A lone cysteine sits in a loop of the target, an L,D-transpeptidase family protein from Streptomyces, at a site rich in aromatic side chains. The binder is a 69-residue miniprotein. Every structure here, and every gain, loss or tie, is computed rather than measured.

Target sequence: MWRQVPADTRQVVAVYGDDRDSPDGVVVLYEKQGETWKRTGSWPAHNGKLGWTTDHQMDDERSPVGVFTLTDAGGVLADPGSRLKYRQDDHAFASTIYWDEAHEHDFDYVIAIDYNRIKGTPPYDWSRPLGVEKGGGIWLHLDHGDGTSGCVTVPESGMRSLLRTLDPARHPVVVMGDKDRLKR

Starting binder: MLKVLGVRPKGPYIEVELEVNGKYVKLLVLFDPKRGKVTYLDVIEWDNVALPEEMIHVIKKFVERVLSQ

Here is the predicted structure of the unmutated complex.
Amino acid sequence: MWRQVPADTRQVVAVYGDDRDSPDGVVVLYEKQGETWKRTGSWPAHNGKLGWTTDHQMDDERSPVGVFTLTDAGGVLADPGSRLKYRQDDHAFASTIYWDEAHEHDFDYVIAIDYNRIKGTPPYDWSRPLGVEKGGGIWLHLDHGDGTSGCVTVPESGMRSLLRTLDPARHPVVVMGDKDRLKR
Amino acid sequence: MLKVLGVRPKGPYIEVELEVNGKYVKLLVLFDPKRGKVTYLDVIEWDNVALPEEMIHVIKKFVERVLSQ
């Protein structure tokens, strides 16, 4: 997996799923200083409630394994100092009407993972270049205490840290999957 | 708020018009009435509304209930 990281990438968000079928994991931020990768942040995480897959399909409740660019952010709340392009929109990102209290703040801050989407568009862009059956709208967002439908979650402090730190000039990517697949 | 605005056949598909958080969304779906399941869902019109997979999951379940009536 790490061999798939672009040579010009200097920031990696690594999502380590505990195992193939686990909703639990850890997100670790690595930043390249000189030629050495340094661990500069770590947060508890959740992923798809049924775990991970190398062939994600809409509504399979698994997170996609892979390496994806991180280019666009947004959310309900005002820009927290994001270096990624940030689109604040409290109506577009509203989660509340068919969403229970546990999900009330999920989309306060969002970073789009560039799986089956057009890079450089707002996180809410619906275009699906690989087809709708492959799903999409896979984001980093605020944790709600349980596994997701495919997104990756961290605490609010993690989302704020990622937004303030990930820099387009450093070509950030996410490397995501269960621990065993990530070793390969 | 999630409301049904219209349901119309379109060949083998069903067009479902929704209001999602006050914004217009039009879906194109395939529905299996024997299983009560939506087997294909595309968002063919939206009004800058965020539809990550969590929201699509909620919408899909809502549409399944509507079409099973």

Each variant mutates the current lead, the best binder so far, which at first is the starting design.

## Leu51 and Glu53

Is Leu51 to Glu with Glu53 to Arg worth pursuing? No, it is predicted to bind far worse. Loop residue Leu51 rests on target Trp126, while Glu53, in the helix, hydrogen-bonds to target His56 and the Gly136 backbone. The variant cannot be placed reliably, but charging a hydrophobic contact and reversing a charge could both hurt.

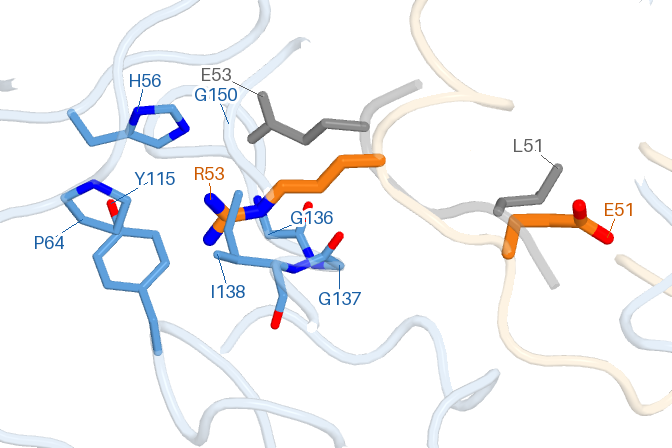
Leu51 to Glu and Glu53 to Arg, laid onto the earlier pose, with old side chains gray, new ones orange and target residues, including His56 and Ile138, blue. Only one of the repeated predictions is pictured each time, with dashes for its possible hydrogen bonds; the discussion ignores those that don't recur across predictions.

## Glu53 and Met55

Does Glu53 to Gln with Met55 to Arg bind better or worse than the current lead? Worse; predicted binding drops. Glu53 loses its charge beside target His56, and Met55, which lies against target Trp99 and Phe107, gains one. Either may be a mismatch, though no dependable pose shows which.

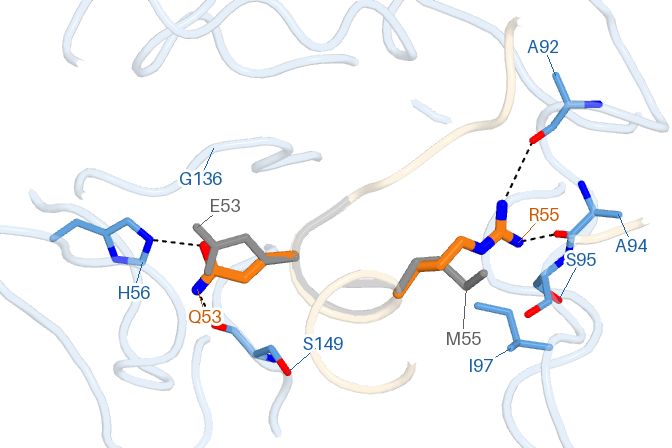
Glu53 to Gln and Met55 to Arg, with target His56, Ile97 and Gly136.

## Asn48 and Ile56

With Asn48 to Phe and Ile56 to Arg, does the binder become less sticky? Yes, less sticky in the prediction. Asn48 touches target Tyr124, and Ile56 nestles against target Met58 and Trp126. The new arrangement is uncertain, but arginine plausibly suits that greasy patch poorly.

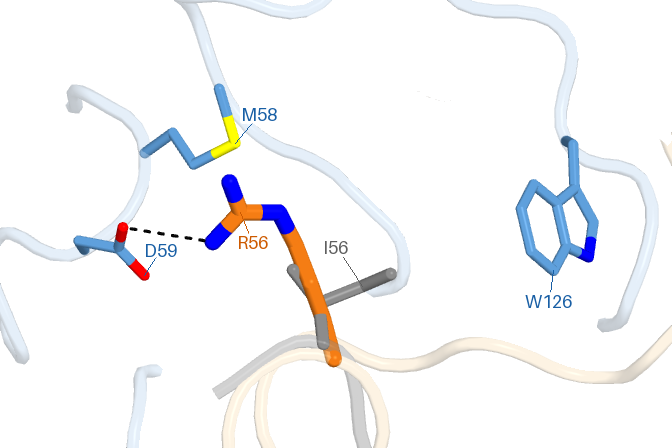
Ile56 to Arg, with target Met58, Asp59 and Trp126.

## Glu54

In which direction does Glu54 to Met push binding? Nowhere; computed binding stays put. Glu54 lies against target Cys151 and hydrogen-bonds to target His141, whereas methionine leans on target Tyr98. That hydrogen bond appears replaceable, although contacts also shift elsewhere.

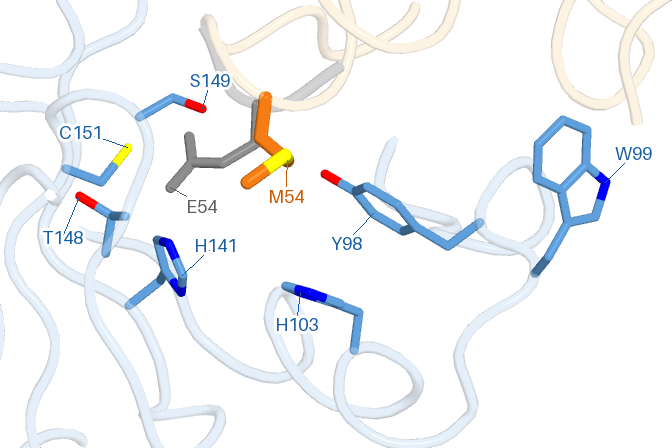
Glu54 to Met, with target Tyr98, His141 and Cys151.

## Asp42 and Glu53

Are Asp42 to Ser and Glu53 to Lys likely to reinforce the interaction? No, they are predicted to undermine it severely. The mutations remove the carboxylates that hydrogen-bond to target Trp126 and His56, respectively. Both losses could matter, and no trustworthy pose emerges to separate them.

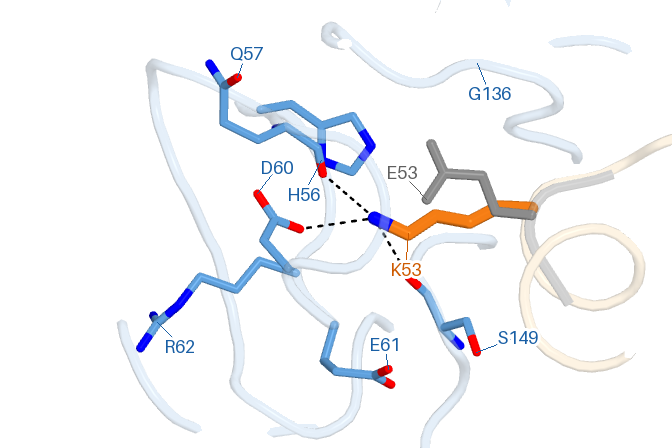
Glu53 to Lys, with target His56, Glu61 and Gly136.

## Glu54 and Met55

Is Glu54 to Tyr with Met55 to Lys worth pursuing? Not for binding, which is modelled as about the same. Tyr54 gives up the bond to target His141 for contacts with target Ser95 and Phe107, while Lys55 hydrogen-bonds to the backbone of target Ala94. The new contacts seem to offset the old.

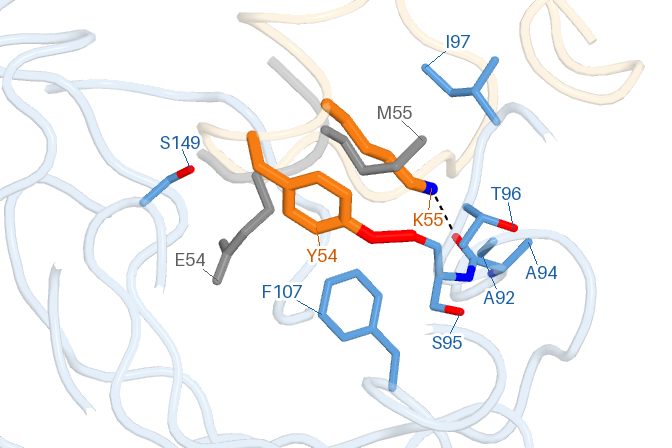
Glu54 to Tyr and Met55 to Lys, with target Ala94, Ser95 and Phe107.

## Ile56

Does Ile56 to Val bind better or worse than the current lead? Neither; the prediction is about the same. Valine keeps the contacts with target Met58 and Trp126, so a smaller branched hydrophobe apparently suffices. The starting design remains the lead.

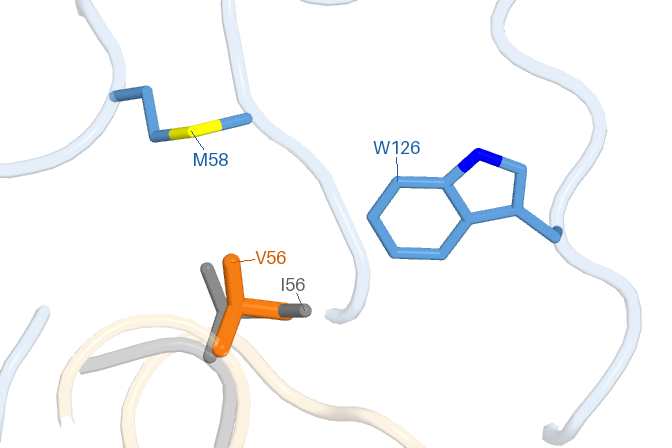
Ile56 to Val, with target Met58 and Trp126.

## Glu54 and Met55 again

With Glu54 to Asp and Met55 to Val, does the binder become less sticky? No, it is predicted to be stickier, and it becomes the current lead. Asp54 leaves target His141 and Cys151, hydrogen-bonding instead to the backbone of target Ser149 and, through its own backbone, to target Tyr98. Val55 trades target Trp99 for Ile97 and keeps Phe107.

Binder Val58 and Ile59 also gain contacts with target Tyr98 and Ile97. Shorter side chains may let the helix settle against this loop, but neither mutation can be credited alone.

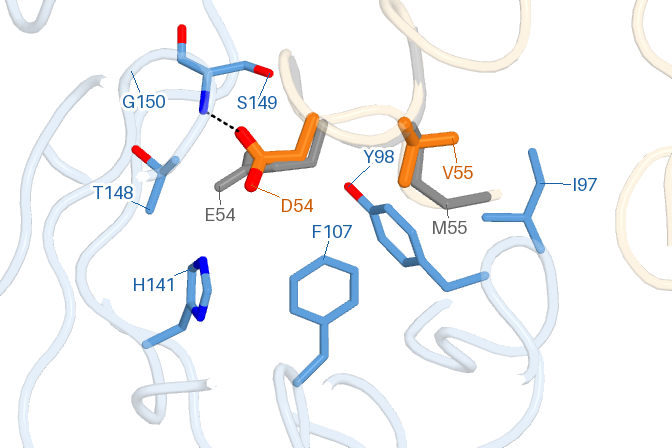
Glu54 to Asp and Met55 to Val, with target Ile97, Tyr98, Phe107 and Ser149.

## Pro52 and Asp54

In which direction do Pro52 to Leu and Asp54 to Glu push binding? Steeply downward, as computed. Pro52, just before the helix, fits against target Phe107 and Trp139, and Asp54 bonds to target Ser149. The variant has no credible placement. Since the starting design tolerates Glu54, losing the compact, rigid proline is the likelier cause.

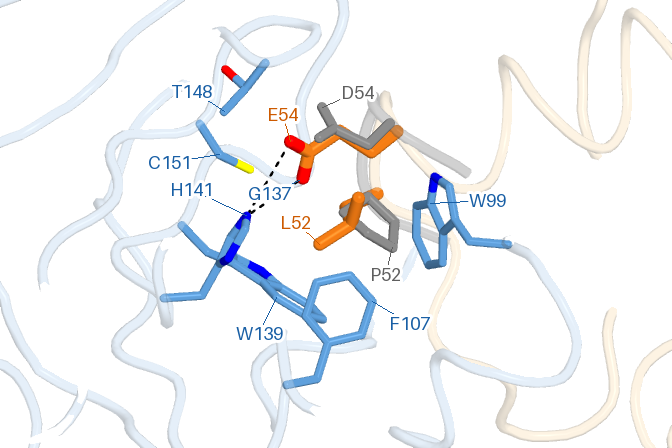
Pro52 to Leu and Asp54 to Glu, with target Phe107, Trp139 and His141.

## Lys23 and Leu41

Are Lys23 to Met and Leu41 to Pro likely to reinforce the interaction? No, it is expected to weaken greatly. Lys23 rests on target His91, while Leu41 only grazes target Met58 and Val132. These modest contacts hardly explain the drop, and the new pose is unresolved. Proline may disrupt the binder strand carrying Asp42 and Val43 to target Trp126.

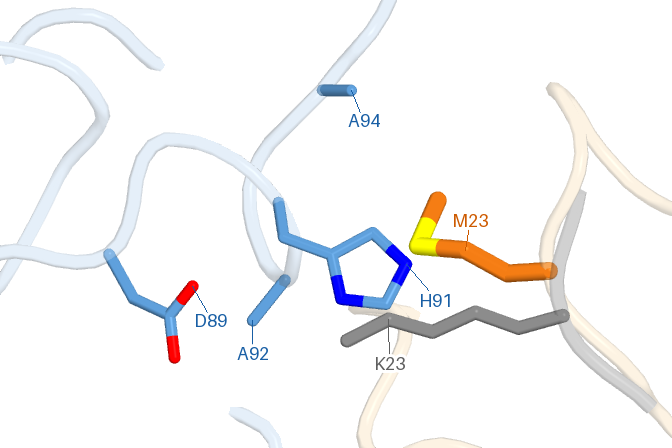
Lys23 to Met, with target Asp89 and His91.

## Asn48

Is Asn48 to Lys worth pursuing? Not for binding; the prediction is essentially unchanged, so it is not kept. Lysine preserves the loop's contact with target Tyr124 but sits near target Arg87, a like charge that probably offers it nothing.

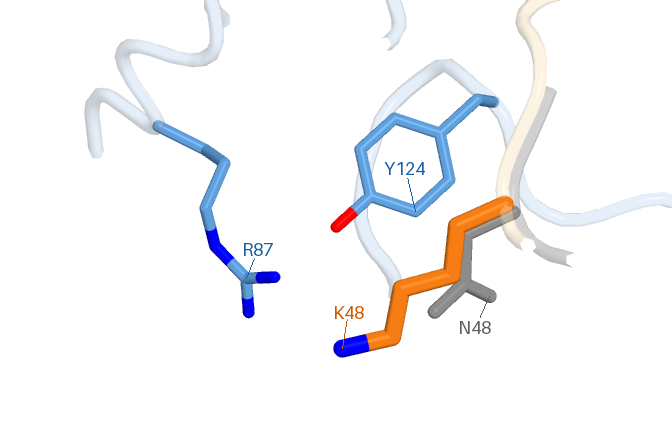
Asn48 to Lys, with target Arg87 and Tyr124.

## Leu2 and Glu53

Does Leu2 to Ser with Glu53 to Ile bind better or worse than the current lead? Worse; modelled binding drops. Serine only brushes target Ile97, where leucine makes a solid contact. Ile53 retains the backbone bond to target Gly137 and finds new packing, but loses glutamate's hydrogen bonds to target His56, Asp59 and Gly136. Either loss could be responsible.

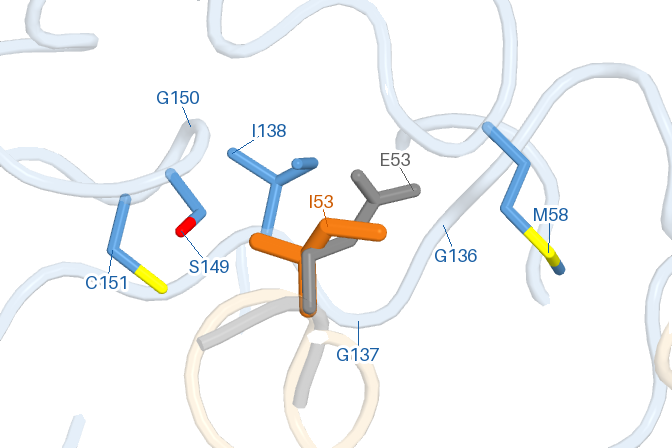
Glu53 to Ile, with target Gly137, Ile138 and Ser149.

## Trp46 and Asn48

With Trp46 to Lys and Asn48 to Lys, does the binder become less sticky? No, it is computed to be stickier, and both mutations join the current lead. Lys46 gives up the packing against target Trp126 but keeps a hydrogen bond to the backbone of target Tyr124. Lys48 now forms a salt bridge with target Asp89. Because Lys48 alone is neutral, the gain seems to need Lys46, perhaps because removing the bulky ring lets the loop adjust.

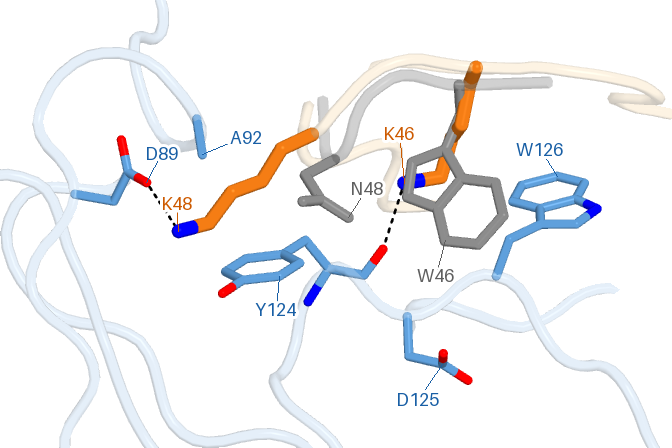
Trp46 to Lys and Asn48 to Lys, with target Asp89, Tyr124 and Trp126.

## Asn21

In which direction does Asn21 to Ser push binding? Nowhere, by prediction, so Asn21 stays. Asparagine hydrogen-bonds to target Thr96 and the Ala94 backbone, while serine bonds to the side chain and backbone of Thr96. Either small polar residue seems adequate in this binder loop.

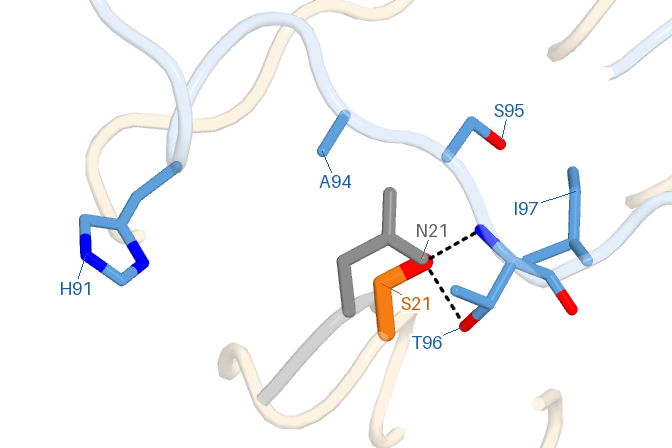
Asn21 to Ser, with target Ala94 and Thr96.

## Val43

Is Val43 to Tyr likely to reinforce the interaction? No, it is predicted to undermine it. This strand position still touches target Trp126, but binder Lys46 and Ala50 lose contacts with target Tyr124, and the Lys48 salt bridge disappears. The larger ring may displace the neighbouring stretch of binder.

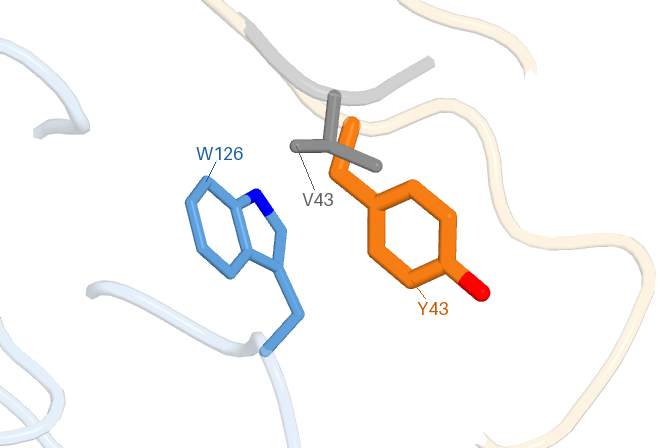
Val43 to Tyr, with target Trp126.

## Lys23

Is Lys23 to Leu worth pursuing? Yes, it is predicted to bind better and becomes the current lead. By this stage the lysine only skims target His91, whereas leucine sits against it. A compact hydrophobe on this strand probably covers the ring better than a flexible, charged chain. Binder Glu53 also regains a hydrogen bond to the backbone of target Asp59.

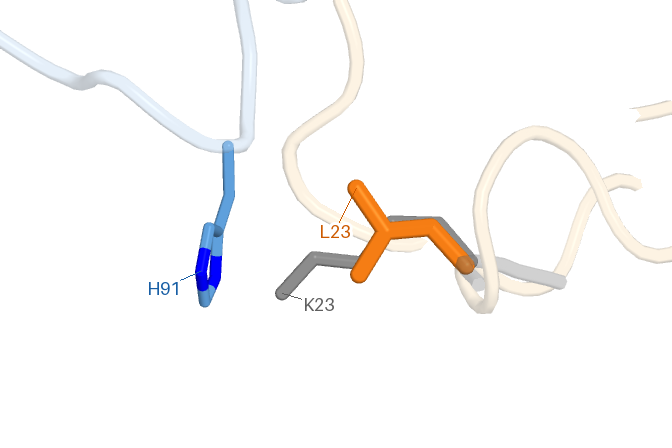
Lys23 to Leu, with target His91.

## Asn21 again

Does Asn21 to Gln bind better or worse than the current lead? Neither; computed binding is about the same, and Asn21 stays. Glutamine exchanges the hydrogen bonds to target Ala94 and Thr96 for packing against target Ile97 and Tyr98. The binder helix loses some contacts and gains others, apparently an even trade.

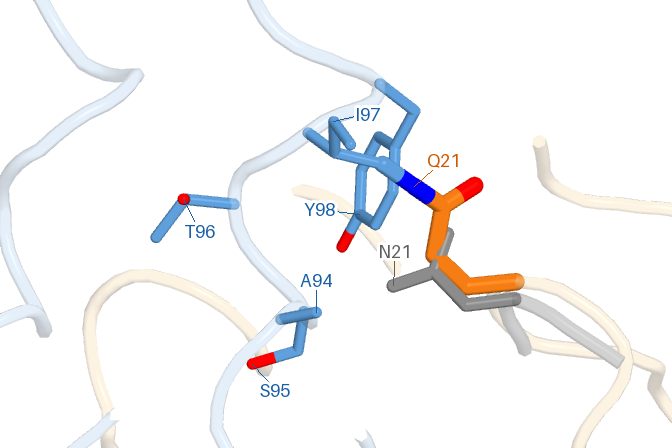
Asn21 to Gln, with target Thr96, Ile97 and Tyr98.

## The overall best

Which design comes out ahead? The one carrying Lys23 to Leu, Trp46 to Lys, Asn48 to Lys, Glu54 to Asp and Met55 to Val. It is predicted to bind far better than the start, with a confidently modelled interface.

Final binder: MLKVLGVRPKGPYIEVELEVNGLYVKLLVLFDPKRGKVTYLDVIEKDKVALPEDVIHVIKKFVERVLSQ

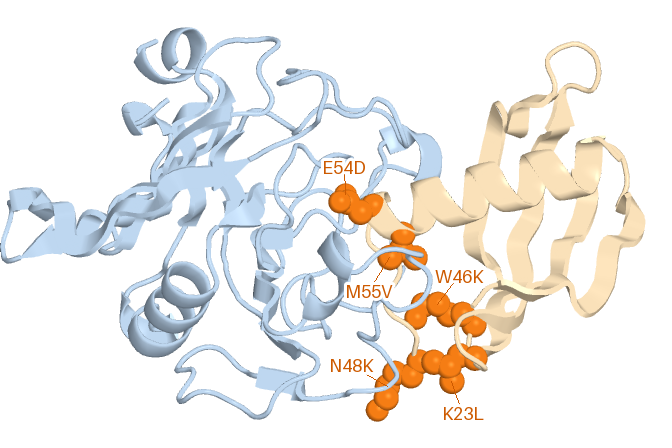
The final complex, with the target pale blue, the binder pale orange and side chains that differ from the start as orange spheres.

What does this target want from a binder? The predictions favor a loop and helix with Leu51 and a branched hydrophobe at 56 against target Trp126, Pro52 against target Phe107 and Trp139, and Glu53 hydrogen-bonded to target His56. Binder Asp42 and Val43 hold Trp126 from the strand. The predictions also favor the short pair Asp54 and Val55, lysines at 46 and 48 together, with the latter reaching target Asp89, and Leu23 on target His91. Binder position 21 accepts several polar side chains, and packing on the target's cysteine appears unnecessary.

What should a binder avoid? The clearest predicted liability is a bulky tyrosine at 43. Every variant replacing Glu53 also fares worse, as do those with a charge at 51 or 56, leucine at 52 or proline at 41, though each of these comes with a second mutation that may share the blame.